An arginine projecting from a helix, with small alanines and greasy side chains around it, is the landmark of this site on a bacterial PIN domain-containing protein. The binder is a nanobody. All structures and binding effects described here are computed, and none has been measured.

Target sequence: MPTVILDTDFLSAFLKIERLDLVRDLFRVEVVWIPPAVHREIAQTDLLTRLVDTEWLEVVAPDANLLSDLTQREAFQGLGAGEQECIALALRHPDAMLLTNDNKARQVAAQQGLAVVNIPAFLLACKRAGMADRASLEAIVRDLQDKDHYEFRQEVLKALLE

Starting nanobody: QVQLQESGGGLVQTGGSLRLSCKASGRLLNELIRAWSRQAPGKQREFVASIISFGRTTYYSGSVKGRFTVSRDNAKETVYLQMNDLKPEDSAVYYCAAFVVVKNGGKVEWQEYWGRGTQVTVSS

This is the structural model for those sequences.
Amino acid sequence: MPTVILDTDFLSAFLKIERLDLVRDLFRVEVVWIPPAVHREIAQTDLLTRLVDTEWLEVVAPDANLLSDLTQREAFQGLGAGEQECIALALRHPDAMLLTNDNKARQVAAQQGLAVVNIPAFLLACKRAGMADRASLEAIVRDLQDKDHYEFRQEVLKALLE
Amino acid sequence: QVQLQESGGGLVQTGGSLRLSCKASGRLLNELIRAWSRQAPGKQREFVASIISFGRTTYYSGSVKGRFTVSRDNAKETVYLQMNDLKPEDSAVYYCAAFVVVKNGGKVEWQEYWGRGTQVTVSS
Repeated sequence: MPTVILDTDFLSAFLKIERLDLVRDLFRVEVVWIPPAVHREIAQTDLLTRLVDTEWLEVVAPDANLLSDLTQREAFQGLGAGEQECIALALRHPDAMLLTNDNKARQVAAQQGLAVVNIPAFLLACKRAGMADRASLEAIVRDLQDKDHYEFRQEVLKALLE
Repeated sequence: QVQLQESGGGLVQTGGSLRLSCKASGRLLNELIRAWSRQAPGKQREFVASIISFGRTTYYSGSVKGRFTVSRDNAKETVYLQMNDLKPEDSAVYYCAAFVVVKNGGKVEWQEYWGRGTQVTVSS
């Protein structure tokens, strides 16, 4: 079973559209992990009730020594606390999958050898898994645009919807 | 330069069975999904079955559920599609695809690899 870890921007987007179920369904896991900083960042928003209602999210702290070592590195100093904790948590789990939409965090995580998935890649995976048909993907895309103000590039929209 | 190669297609009578193989020519790092699709003449390509690279989770289209089974042999980098109780409407070119997360930065963070397809023909 993969260890699935959500960063704040990915978690926020799917809480807003009330489709966080897609993450659990695609990976067929009983729990999904978020580090304390991600929990704290969401808890300061109007998504708190939706966060608390998601019983299968587990708050898991990273190794404190590893986190301290990573945050001293120049490449990591441009990342938010949630992103730093996600990467630290993932590095201790060889089957980890980090879901984040921030390009810098994704680049840093990839340089550490981590498997990283952004929203476009995740939705394409749902399509390729046969989990979402065109009508479902159209609705998800529209909700992300409307509720998260997510901007899809045209080649991504074409890949998802055609 | 990894390539996918399908094999195992052929001619079979209604009610028969075939096993398709999809072998990658090398290791696909960060592969999320290996999937089977099919395309009959004059029709759009349609999803058949898939398997998540971790955890062995499988998905099937309604038309093949209960008759087809997808499985994976990680040591051989091969995904199989066992097709039982075949019907004439299962006749198509069957394609294998892999969906891979690209680690480097950039605008698009995925790669799709498609095989050339293998013909399955189910006779009455």

Residues are numbered sequentially along each chain, not by an antibody scheme. The arginine is the target's R128. At the start it forms a salt bridge with the binder's E112 and touches the binder's I33, F99 and W114. Each mutant is built from and compared with the incumbent, the best design so far.

What does N30->V do in CDR1?

Result: It is predicted to impair binding and is dropped. N30 only grazes the target's A115, yet the valine mutant cannot be placed on the target with confidence. So slight a contact does not explain the loss.

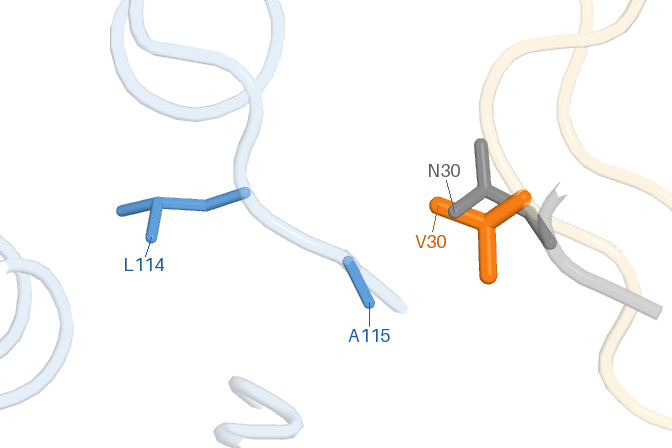
N30->V near target L114 and A115, with the old side chain gray, the new one orange and target residues blue. Here and below, any dashes link polar atoms that lie close in one sampled model; the discussion ignores those that don't recur across predictions.

How does V101->A in CDR3 fare?

Result: Predicted binding is about the same, and the incumbent stays. Both side chains just brush the target's V116 and V117, while elsewhere the binder's N30 and W110 gain contacts with target A115 and A159, respectively. Valine's extra methyl groups apparently contribute little.

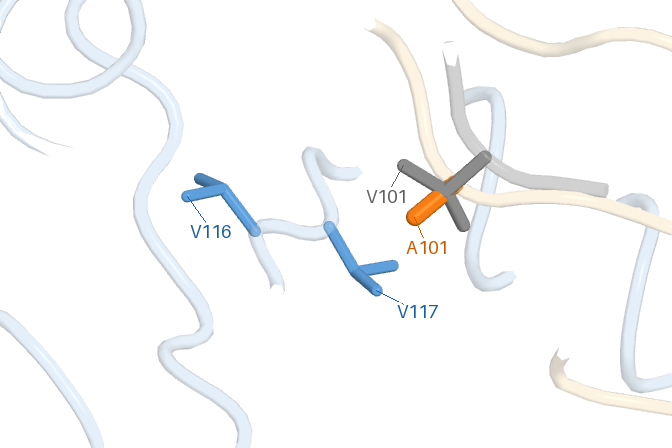
V101->A beside target V116 and V117.

What follows from K103->G + E112->Y, both in CDR3?

Result: The pair is computed to be unfavorable and is discarded. In the incumbent, K103 rests on the target's A110 and E112 pairs with its R128. The mutant has no reliable pose. Tyrosine cannot replace the negative charge, a plausible cause, but glycine also removes a contact and may loosen the loop.

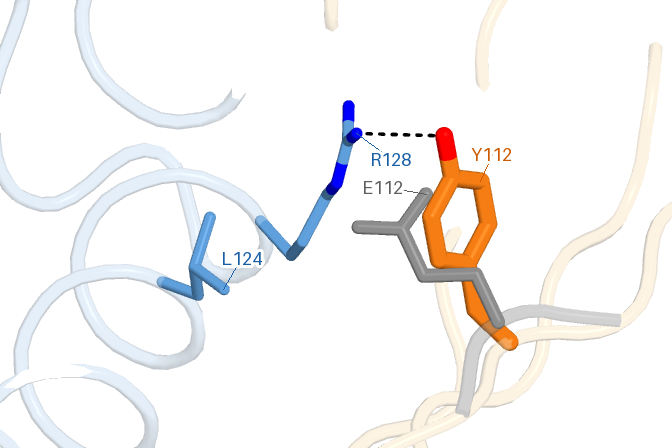
E112->Y with target L124 and R128.

And F99->D + W110->K, in the same loop?

Result: This mutant is predicted to impair binding, so both aromatics remain. F99 lies against the target's A121, L124, A125 and R128, and W110 against its P120, A121, L124 and V156. No dependable complex emerges with the replacements. Burying charges on this largely nonpolar surface is probably costly, though their shares cannot be separated.

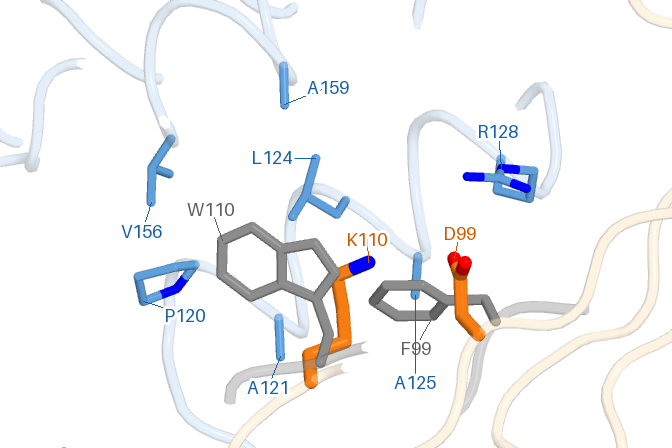
F99->D + W110->K among target P120, A121, L124, A125, R128 and V156.

What happens with L32->S in CDR1?

Result: Serine is computed to be unfavorable and is not kept. L32 touches the target's M97 and A125, and without it the binder's placement becomes uncertain. Because this substitution comes alone, it suggests that position 32 needs nonpolar bulk that a small hydroxyl side chain cannot supply.

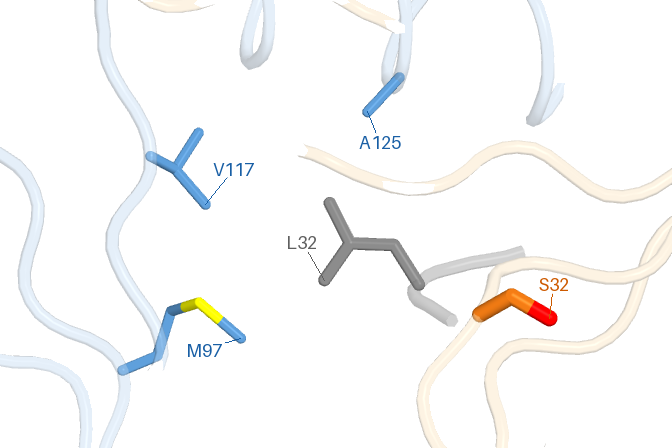
L32->S, laid onto the earlier design's pose, with target M97, V117 and A125.

What comes of G55->Q + F99->H, in CDR2 and CDR3?

Result: Together they are predicted to impair binding, and the incumbent stands. G55 lightly touches the target's M1, while F99 covers the helix bearing the target's R128. Histidine is more polar than phenylalanine, and glutamine adds considerable length. Either could be responsible, and there is no trustworthy pose to inspect.

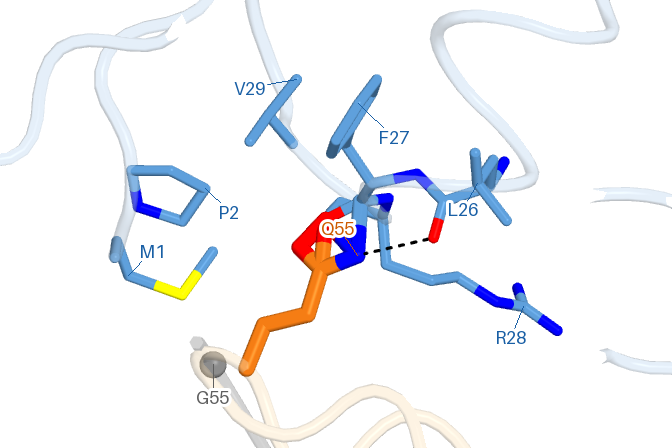
G55->Q near target M1, P2, F27 and R28.

How about Y59->L in CDR2 + G105->N in CDR3?

Result: The combination is computed to be unfavorable and is set aside. Y59 hydrogen bonds to the backbone of the target's D25 and leans on its R28, A129 and M131, whereas G105 has no steady partner. The mutant's pose is unresolved. Losing tyrosine's ring and hydroxyl is the likelier cause, though asparagine might alter the shape of CDR3.

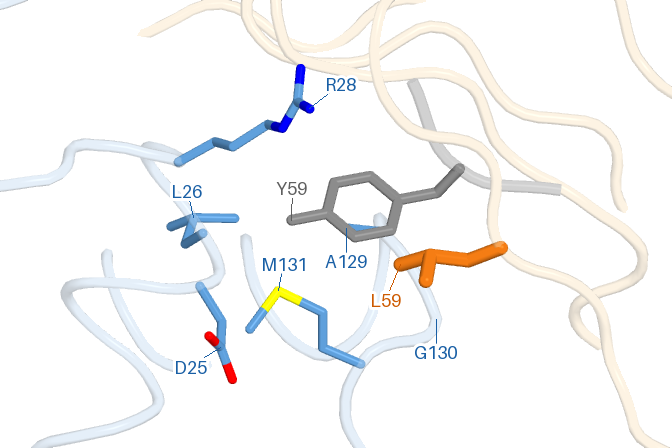
Y59->L with target D25, R28, A129 and M131.

What is the effect of L32->V + W110->V, in CDR1 and CDR3?

Result: The two valines are predicted to impair binding, and neither is kept. They shrink the side chains that reach the target's M97 and A125 (from L32) and its patch around L124 (from W110). No convincing pose remains. Nonpolar character alone seems insufficient at one or both positions, where size or shape may also count.

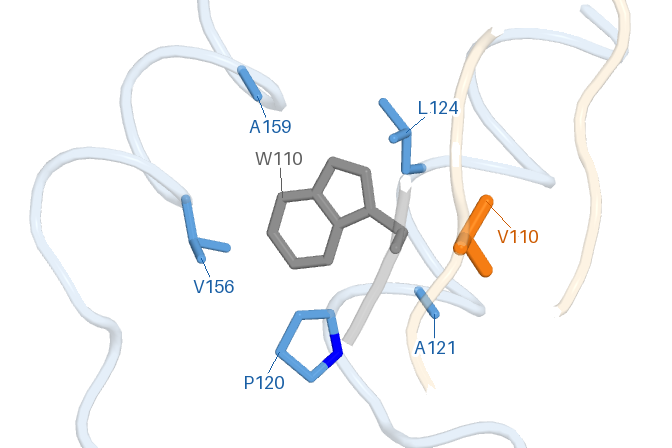
W110->V facing target P120, A121, L124 and V156.

Where does L32->F + G105->P, in CDR1 and CDR3, lead?

Result: It is predicted to improve binding and becomes the incumbent. F32 retains leucine's contacts with the target's M97 and A125 and extends to its L26 and F27. P105 skims the target's R106, and the binder's E109 gains a hydrogen bond to target N118. The ring may fill the hydrophobic surface better and proline may stiffen the loop, but neither is tested alone.

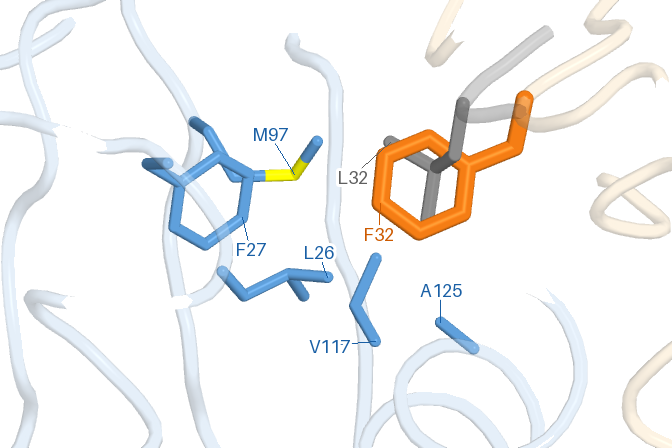
L32->F among target L26, F27, M97 and A125.

What does V101->F do in CDR3?

Result: Phenylalanine is computed to be favorable and is carried forward. Where valine meets only the target's V117, the ring also reaches its F27, M97 and A125, apparently filling a hydrophobic hollow. The pose shifts: the binder's F32 and F54 give up target M97, and F32 also leaves A125. Meanwhile the binder's I52 reaches target A129, F54 reaches target M1, and T57 hydrogen bonds to target R28. A position indifferent to trimming can still have room to grow.

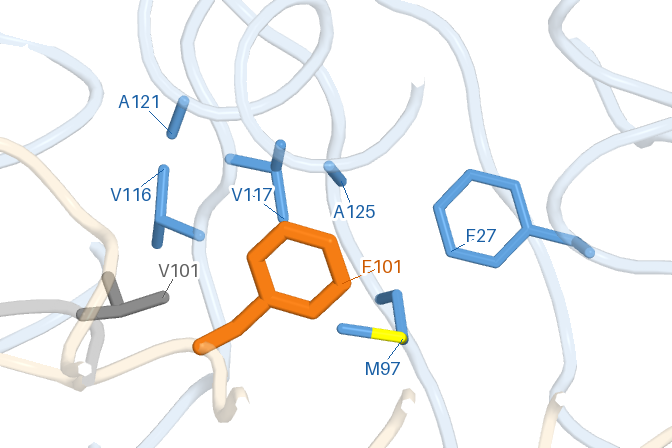
V101->F with target F27, M97, V117 and A125.

How does G55->E + F99->Y, in CDR2 and CDR3, turn out?

Result: The pair is predicted to impair binding severely and is rejected. In the incumbent, G55 makes no lasting contact and F99 now lies against the target's R128 alone. The mutant cannot be positioned reliably. The added hydroxyl or the long acidic side chain may fit poorly, but the contacts do not explain so large a loss.

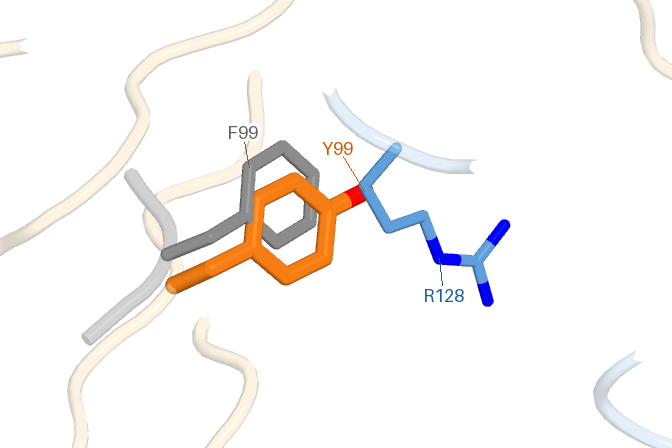
F99->Y beside target R128.

What about I33->L in CDR1 + F99->R in CDR3?

Result: This mutant is computed to be strongly unfavorable, leaving the incumbent in place. I33 sits on the target's A125, R128 and A129, and F99 touches that same arginine. With no credible new pose, the cause is an inference: R99 may repel the target's R128, and leucine's different branching may suit the helix less well.

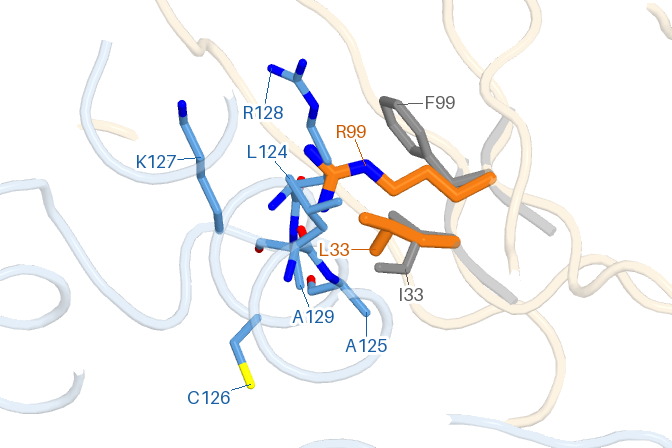
I33->L + F99->R, laid onto the earlier design's pose, with target A125, R128 and A129.

What happens with S50->A + E112->N, in CDR2 and CDR3?

Result: They are predicted to impair binding greatly, and both are dropped. S50 hydrogen bonds to the backbone of the target's A129, and E112 forms the salt bridge with its R128. Alanine lacks the hydroxyl and asparagine the charge, and the mutant finds no well-defined pose. At least one of these polar links probably matters.

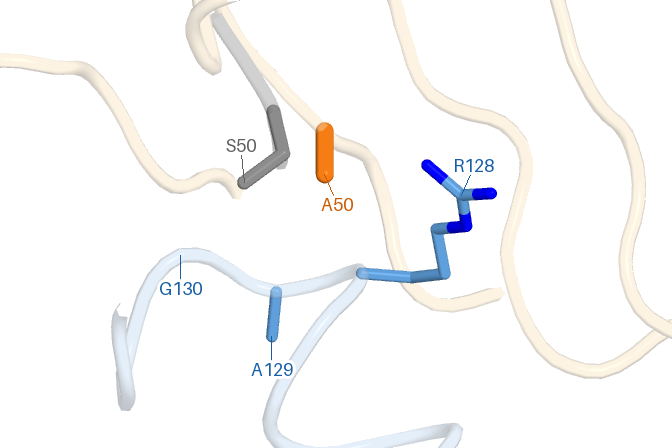
S50->A near target R128, A129 and G130.

How does G55->A in CDR2 fare?

Result: Alanine is predicted to improve binding and joins the incumbent. Glycine has no steady contact, whereas A55 rests against the target's R28. The gain comes although the binder's I52, F101 and K103 lose touch with target A129, F27 and G113, respectively. A methyl group seems to suit this spot. Glutamine and glutamate were each tried alongside an F99 substitution, so they set no firm size limit.

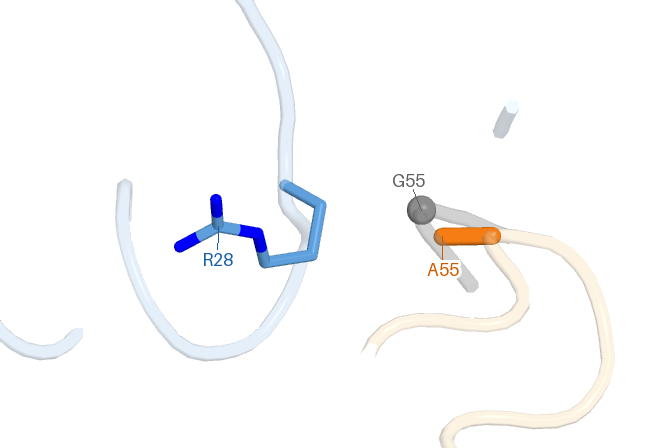
G55->A beside target R28.

What follows from F54->Y in CDR2 + G106->R in CDR3?

Result: The pair is computed to be favorable and is adopted. Y54 keeps phenylalanine's contacts with the target's P2 and F27, adds its M1, and hydrogen bonds to the F27 backbone. The binder's F101 also regains target F27. The binder's new R106 has no stable target contact, which points toward tyrosine without isolating its effect.

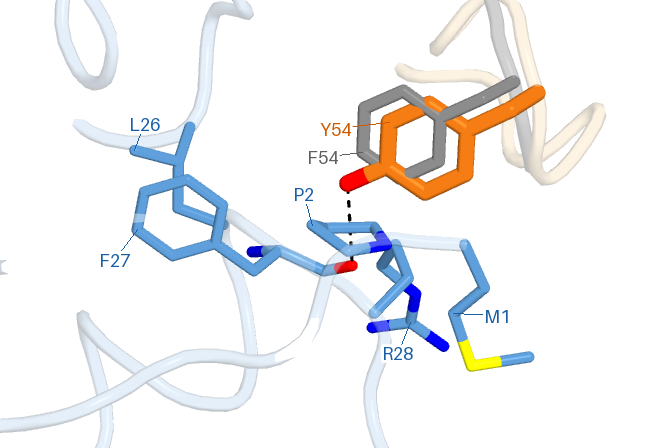
F54->Y with target M1, P2 and F27.

The best design overall carries L32->F + F54->Y + G55->A + V101->F + G105->P + G106->R. It is predicted to bind far better than the start, and its interface is modelled with confidence.

Final nanobody: QVQLQESGGGLVQTGGSLRLSCKASGRLLNEFIRAWSRQAPGKQREFVASIISYARTTYYSGSVKGRFTVSRDNAKETVYLQMNDLKPEDSAVYYCAAFVFVKNPRKVEWQEYWGRGTQVTVSS

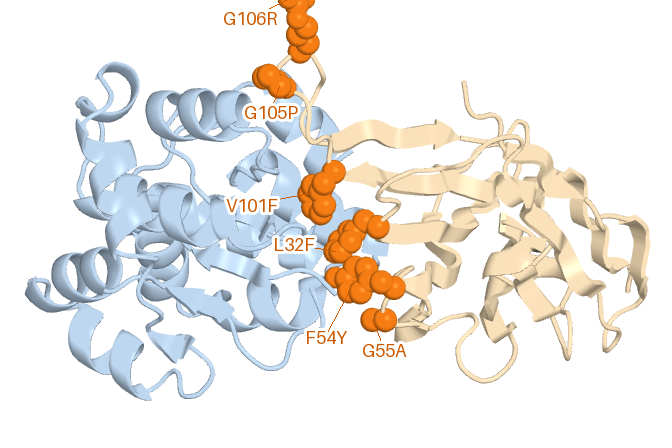
The whole final complex, with the target pale blue, the binder pale orange and side chains that differ from the start as orange spheres.

For this target, the predictions favor aromatic bulk at binder positions 32 and 101, covering the target's L26, F27, M97 and V117, with the clearest evidence for F101. Along the helix bearing the target's R128, they favor retaining the binder's hydrophobic I33, F99 and W110, with acidic E112 to pair with the arginine. In CDR2, the favored arrangement has hydroxyl-bearing S50 and Y54 bonding to the target's backbone, A55 and T57 against its R28, and aromatic Y59 over its A129 and M131. In CDR3, E109 adds polar links to the target's R106 and N118.

The predictions argue against valine at binder position 30 and serine at 32. On the less direct evidence of paired substitutions, they also argue against making F99 polar or charged, replacing W110 with a small or charged residue, or stripping the polar groups from S50, Y59 and E112.